The target is a STAS/SEC14 domain-containing protein from Sphingomonadales, possibly a single domain of it: MFEITVDHERRLLRIVMHGFWDTEIMTAYSKAVREKLGELQRTVGCGYILINMVDYPIQSKEVAEGHAANLRIVKGRGEARVALVMQSALSKLQAARVAFDTGHSTFHSEAEALAWLFPEPRPPE

The starting design is a 63-residue minibinder: SAIQRVIRELMRMLDALLSGKPVSKDAVSDKKEELEELVKTETDENIKDIARWLIDLAKIALN

In silico complex, binder last:
Amino acid sequence: MFEITVDHERRLLRIVMHGFWDTEIMTAYSKAVREKLGELQRTVGCGYILINMVDYPIQSKEVAEGHAANLRIVKGRGEARVALVMQSALSKLQAARVAFDTGHSTFHSEAEALAWLFPEPRPPE
Amino acid sequence: SAIQRVIRELMRMLDALLSGKPVSKDAVSDKKEELEELVKTETDENIKDIARWLIDLAKIALN
């Protein structure tokens, strides 16, 4: 399954993935991401996506290719800057083999991903 | 399910090997054989696809 949280202040879509996915889950996920990203685009413009895959096991080729296709669309439309959080060497290998041209960056922790997405604090004036 | 548990266990072992950590090759072999048996009766094509890839990777790691 997956959870999507919207942080409007940071224009951030935070996604957490877990479990083994089938085609039905992959379709529901793609639709949910499109809806949330479209809402962000209309209200605050180009945004940021953090995908936490720490508890997301290796997926079938079909599901992995579905994720790569989604990321290529985001890159091609300039919709968001994307950071993936993965701790498994095996998961990183799968992602690299199917998603090498998506323009995302991969990090070991959410803290590292957030530092890359938001490199300098901007205190309010 | 039993096959999902075995998949996760084999993934952890292979992940450790790829990270340069010590892992018993006998344990990898035993888990691979357990997965091979479970695949014979599995009907979920997504799960079977994962299992086949992990079995192939385990074979490489054991050689």

The site includes a target loop carrying F20, another running through P57, I58, Q59 and S60, and a stretch where S88 leads into a helix bearing A89 and L90. The binder meets it with helices 1 and 3. All structures and binding outcomes here are computed, and none is measured.

## Round 1: L54R

The binder's L54, in helix 3, just grazes the target's L90. What is the predicted consequence of L54R for binding?

Result: Greatly reduced binding. The variant cannot be placed on the target with confidence, so it has no contacts to interpret. A long, charged arginine probably fits badly in this nonpolar spot. The starting design stays.

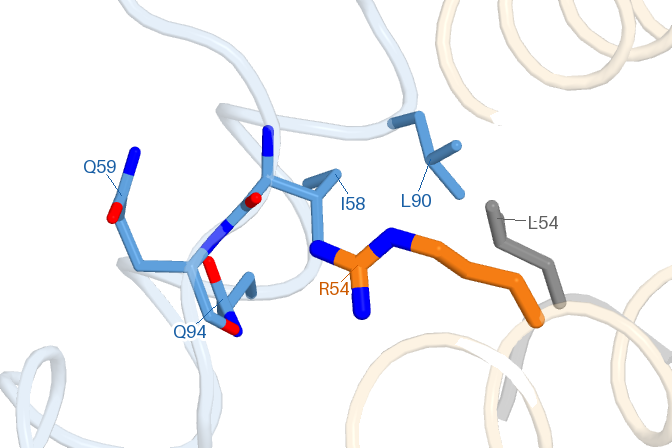
L54R, with the variant laid onto the earlier design's pose near I58, Q59, L90 and Q94; the old side chain is gray, the new one orange and target residues blue. In every panel, a dashed line is a polar contact in that particular model; the text goes by what most predictions agree on, which may be fewer bonds.

## Round 2: D15N

In binder helix 1, D15 hydrogen-bonds to the target's S88 and to the backbone of A89 and L90. Is D15N predicted to be a help, a hindrance or neither?

Result: Neither, really, and it is not kept. Asparagine loses the bond to S88 but still touches it, keeps the backbone bonds and rests against L90. Those backbone bonds seem to matter more than the charge.

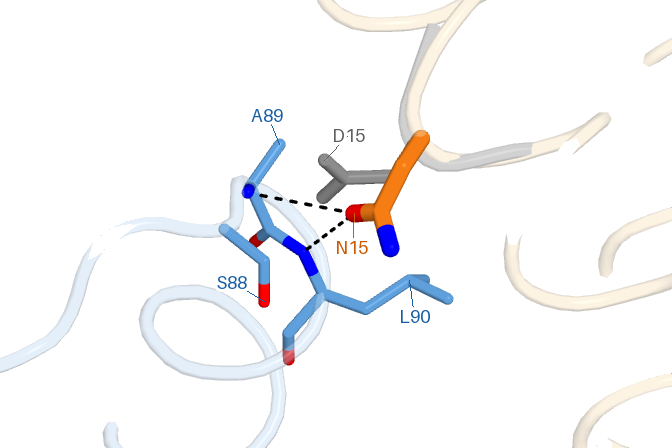
D15N beside the target's S88, A89 and L90.

## Round 3: Q4K

Near the start of helix 1, the binder's Q4 lies against the target's F20. Would Q4K help or hurt the modelled interaction?

Result: It makes little difference, and Q4 stays. Lysine also touches F20, and the binder's L57 picks up the target's L93. Either side chain can presumably lay its carbon stem against the ring.

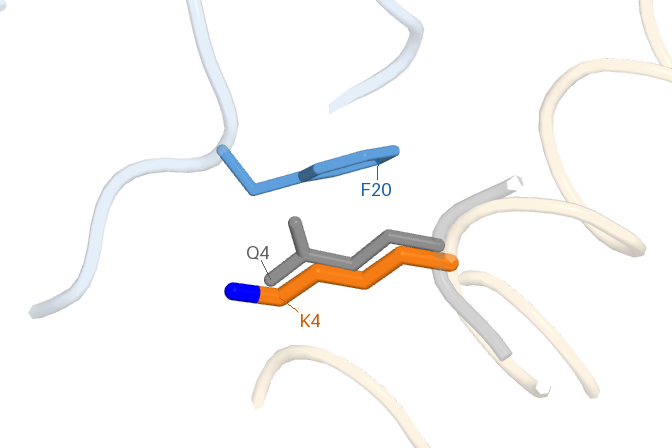
Q4K beside the target's F20.

## Round 4: D49K

D49, in binder helix 3, touches the target's S60 and hydrogen-bonds to the backbone of K61. With D49K, is the binder predicted to become less sticky?

Result: Yes, less sticky, so the edit is dropped. Lysine forms a salt bridge with the target's E62 but gives up both old contacts. The binder's N46 trades the target's S60 for the backbone of W21, and its I50 loses the target's I58. The salt bridge apparently cannot repay the loosened hold on this loop.

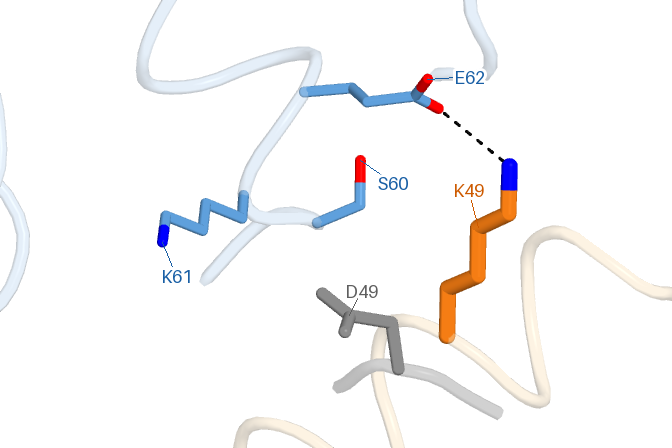
D49K with the target's S60, K61 and E62.

## Round 5: S19E

The binder's S19, in helix 1, only brushes the target's A89. How does S19E change predicted binding?

Result: It enhances binding, and this becomes the best design so far. Glutamate makes only a glancing contact with the target's Q87, so the contacts do not explain the gain. S19E is carried forward.

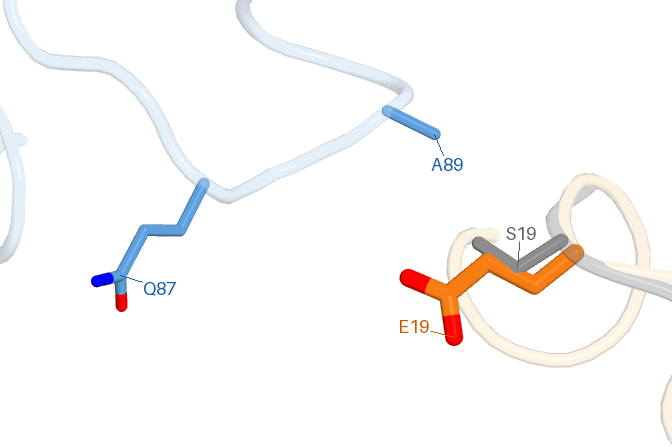
S19E near the target's Q87 and A89.

## Round 6: M11F

M11, in binder helix 1, nestles against the target's P57, I58 and L90. What is the computed verdict on M11F: help, hindrance or neither?

Result: A hindrance, and M11 stays. Phenylalanine keeps I58 and L90 but exchanges P57 for S88. The binder's W53 and L57 gain the target's L90, and its E19 gains A89, while its L14 loses L90 and its L54 loses I58. The rigid ring may disturb the surrounding fit.

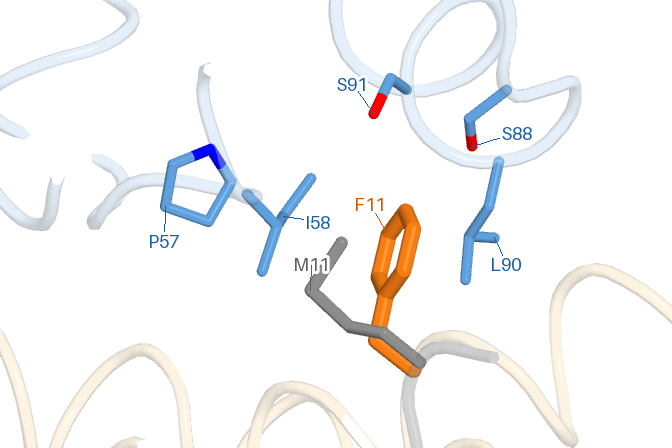
M11F among the target's P57, I58, S88, L90 and S91.

## Round 7: N46S

The binder's N46, in helix 3, touches the target's D22 and hydrogen-bonds to S60. Is N46S expected to help or hurt?

Result: It hurts, and is set aside. Serine still meets D22 but loses S60 entirely. It can form hydrogen bonds, but is probably too short to make this one.

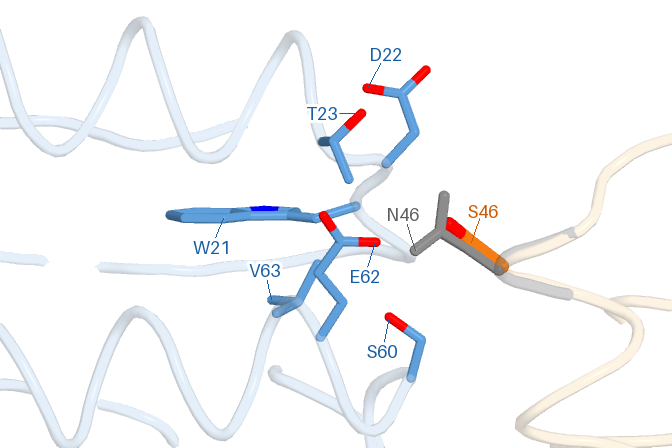
N46S with the target's W21, D22, T23, S60, E62 and V63.

## Round 8: L18M

L18, in binder helix 1, sits against the target's A89 and L90. Does L18M make the modelled binder less sticky?

Result: No, it is about equally sticky, and L18 stays. Methionine touches the same residues. A flexible nonpolar chain of similar size seems to cover this patch as well as leucine does.

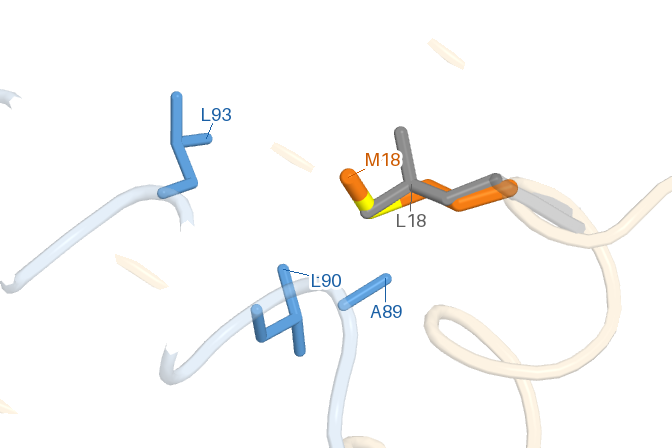
L18M near the target's A89, L90 and L93.

## Round 9: Q4E

The binder's Q4 still rests on the target's F20. What does Q4E mean for predicted binding?

Result: Binding is essentially unaltered, and the edit is not kept. Glutamate maintains the F20 contact. With positive, neutral and negative side chains faring alike, charge appears unimportant here.

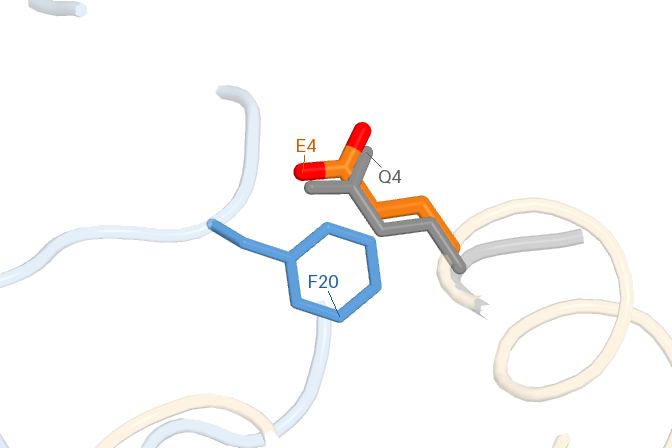
Q4E beside the target's F20.

## Round 10: I50M

I50, in binder helix 3, is tucked against the target's F20, I58, Q59 and S60. Does the prediction make I50M a help, a hindrance or neither?

Result: A severe hindrance, so I50 stays. No reliable bound arrangement emerges. Methionine is also nonpolar, which suggests that this position depends on the compact, branched shape of isoleucine.

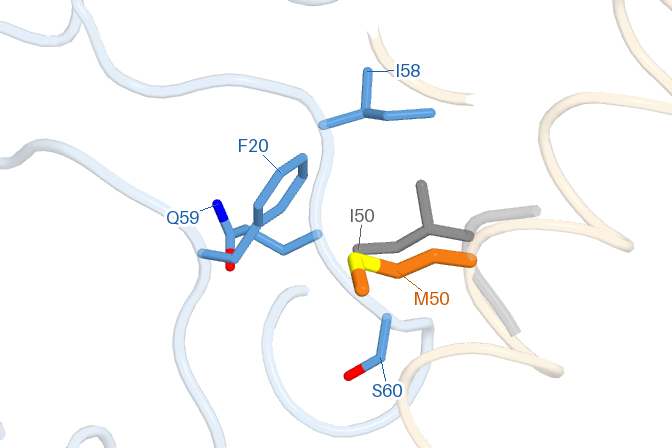
I50M with the target's F20, I58, Q59 and S60.

## Round 11: L18F

The binder's L18 covers the target's A89 and L90. Would L18F help or hurt the computed interaction?

Result: Hurt, and it is dropped. Phenylalanine holds L90 but loses A89. A flat ring probably cannot follow this surface as leucine and methionine can.

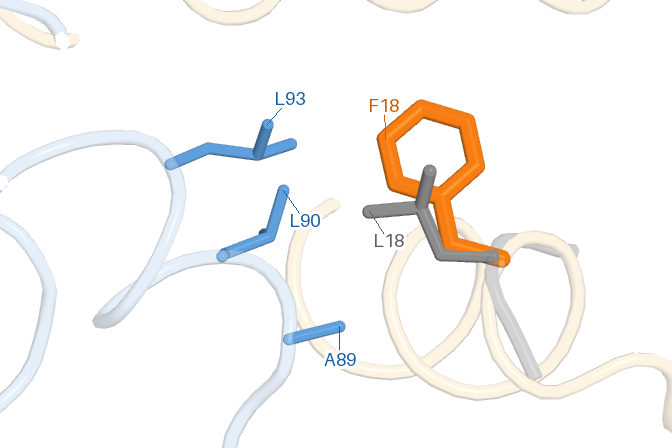
L18F near the target's A89, L90 and L93.

## Round 12: Q4K

Q4K returns, now in a binder carrying S19E, where Q4 again contacts the target's F20. Is this variant expected to be less sticky?

Result: No, about equally sticky, and Q4 stays. Lysine keeps the F20 contact as before, further evidence that this position is tolerant.

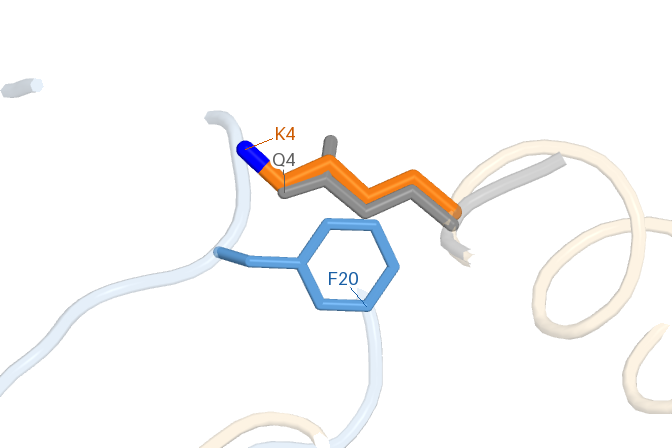
Q4K against the target's F20.

## Round 13: L18Y

L18Y puts tyrosine where the binder's leucine meets the target's A89 and L90. What follows for predicted binding?

Result: Reduced binding, so L18 stays. Tyrosine touches L90 and reaches the target's L93 but, like phenylalanine, loses A89. The shared loss points to ring shape as the likely problem, more than the hydroxyl.

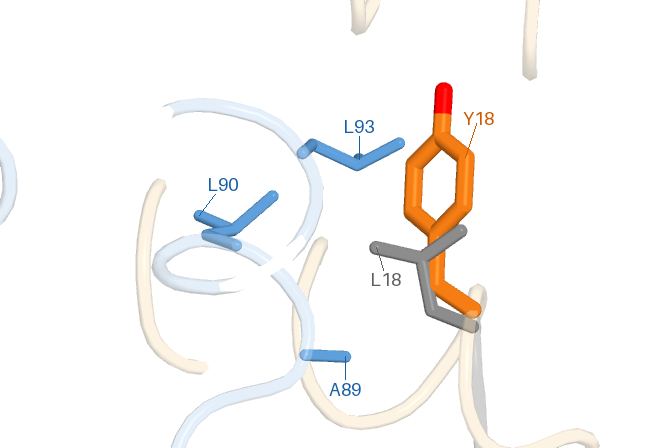
L18Y near the target's A89, L90 and L93.

## Round 14: D15T

The binder's D15 touches the target's S88 and L90, with hydrogen bonds to S88 and the backbone of A89 and L90. How is D15T predicted to count: as a help, a hindrance or neither?

Result: A major hindrance, and it is discarded. Threonine merely touches S88, with the hydrogen bonds gone, and the binder's L14 loses the target's L90. Backbone NH groups at the start of a helix need acceptors. Aspartate and asparagine can supply one, whereas threonine probably falls short.

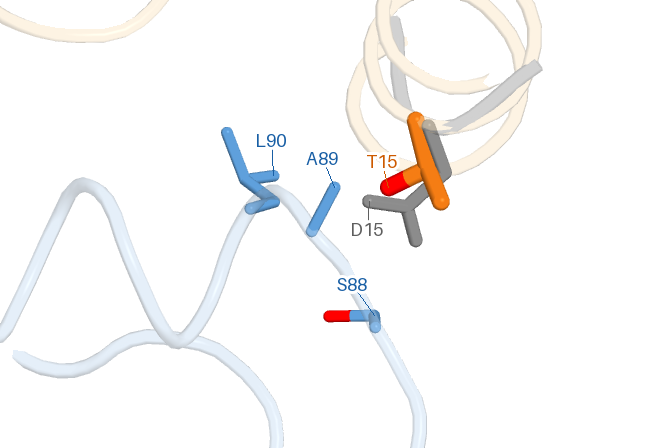
D15T beside the target's S88, A89 and L90.

## Round 15: L54F

In the best design so far, the binder's L54 contacts the target's I58. Does L54F help or hurt in the prediction?

Result: It hurts badly, and L54 stays. As with arginine, the binder finds no dependable placement. Phenylalanine is nonpolar, so the likely common problem is too little room for a larger side chain.

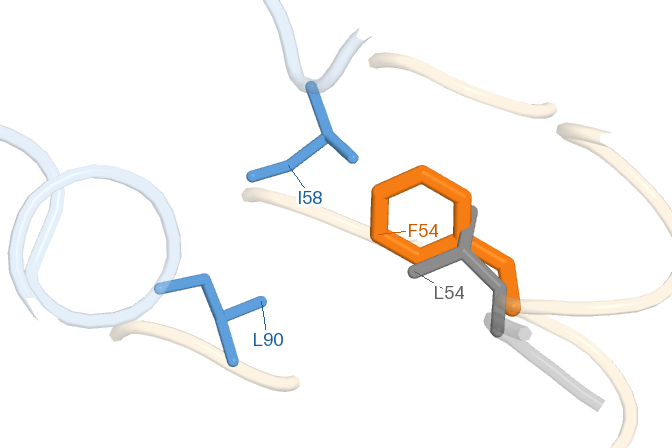
L54F near the target's I58 and L90.

## Round 16: M11Q

The binder's M11 lies against the target's P57, I58 and L90. With M11Q, does the modelled binder become less sticky?

Result: No, it becomes stickier, and M11Q joins S19E in the best design so far. Glutamine still touches I58 and L90, and adds hydrogen bonds to the target's S88, S91 and I58 backbone. The P57 contact goes, and the binder's D15 no longer leans on L90. Glutamine has roughly methionine's reach, and its amide probably satisfies polar groups that methionine and phenylalanine leave unpaired.

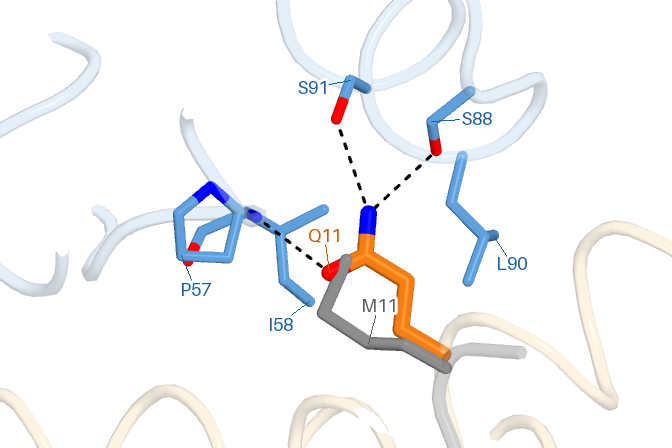
M11Q among the target's P57, I58, S88, L90 and S91.

## Round 17: I50F

The binder's I50 fits against the target's F20, I58, Q59 and S60. What is the predicted effect of I50F on binding?

Result: Sharply reduced binding, and I50 stays. The binder shifts on the target, and phenylalanine touches only I58 and Q94. The binder's Q4 and I7 move onto the target's I58, while I7 leaves F20 and Q11 loses I58. The ring seems too bulky for the original seat. Together with the methionine result, this suggests a strict shape requirement.

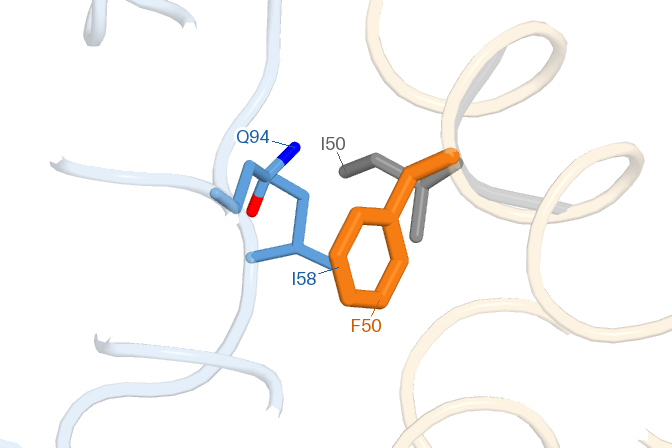
I50F with the target's I58 and Q94, the old binder laid onto the new pose.

## Round 18: L57Y

L57, in binder helix 3, rests against the target's L90. Is L57Y a help, a hindrance or neither for predicted binding?

Result: A large hindrance, and it is not kept. Tyrosine retains L90 and adds the target's L93, but the binder's N46 loses its close fit with the target's S60, and its W53 loses Q94. The larger ring may nudge helix 3 out of place.

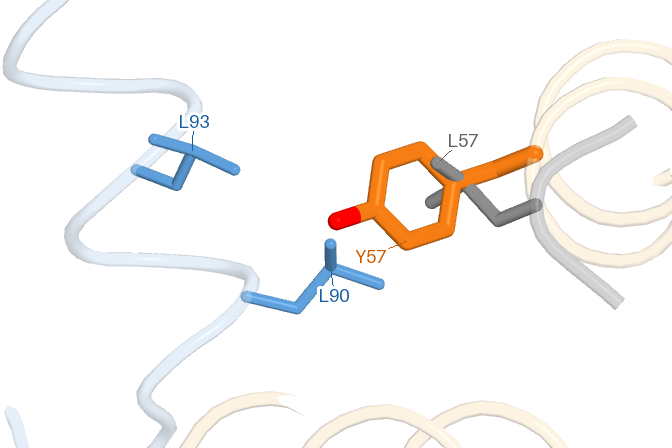
L57Y beside the target's L90 and L93.

## What the target favors

The best design overall is M11Q+S19E: SAIQRVIRELQRMLDALLEGKPVSKDAVSDKKEELEELVKTETDENIKDIARWLIDLAKIALN

It is predicted to bind far better than the starting design, and its interface is modelled with confidence.

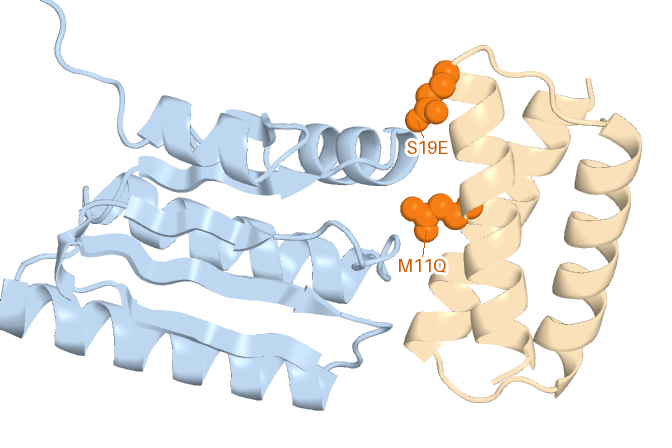
The whole final complex, with the target pale blue, the binder pale orange and the side chains that differ from the start as orange spheres.

The predictions favor a snug nonpolar surface against the target's F20, I58 and L90. That means isoleucine at binder position 50, leucine at 54 and 57, and leucine or methionine at 18. The binder's I7, R8, L14, I47 and W53 also line the interface, with R8 forming a salt bridge to the target's D55, but none is tested by an edit.

They also favor polar side chains of the right reach. The binder's Q11 links the target's I58 backbone to S88 and S91, and aspartate or asparagine at 15 meets the backbone of A89 and L90. The binder's N46 and D49 hold the target's S60 and the K61 backbone. Glutamate is preferred to serine at binder position 19 for reasons that remain unclear, while position 4 accepts glutamine, lysine or glutamate.

The predictions argue against aromatic rings at binder positions 11, 18, 50, 54 and 57, methionine at 50 and arginine at 54. They also disfavor side chains that give up the hydrogen bonds described above: threonine at 15, serine at 46, and lysine at 49, even with its new salt bridge.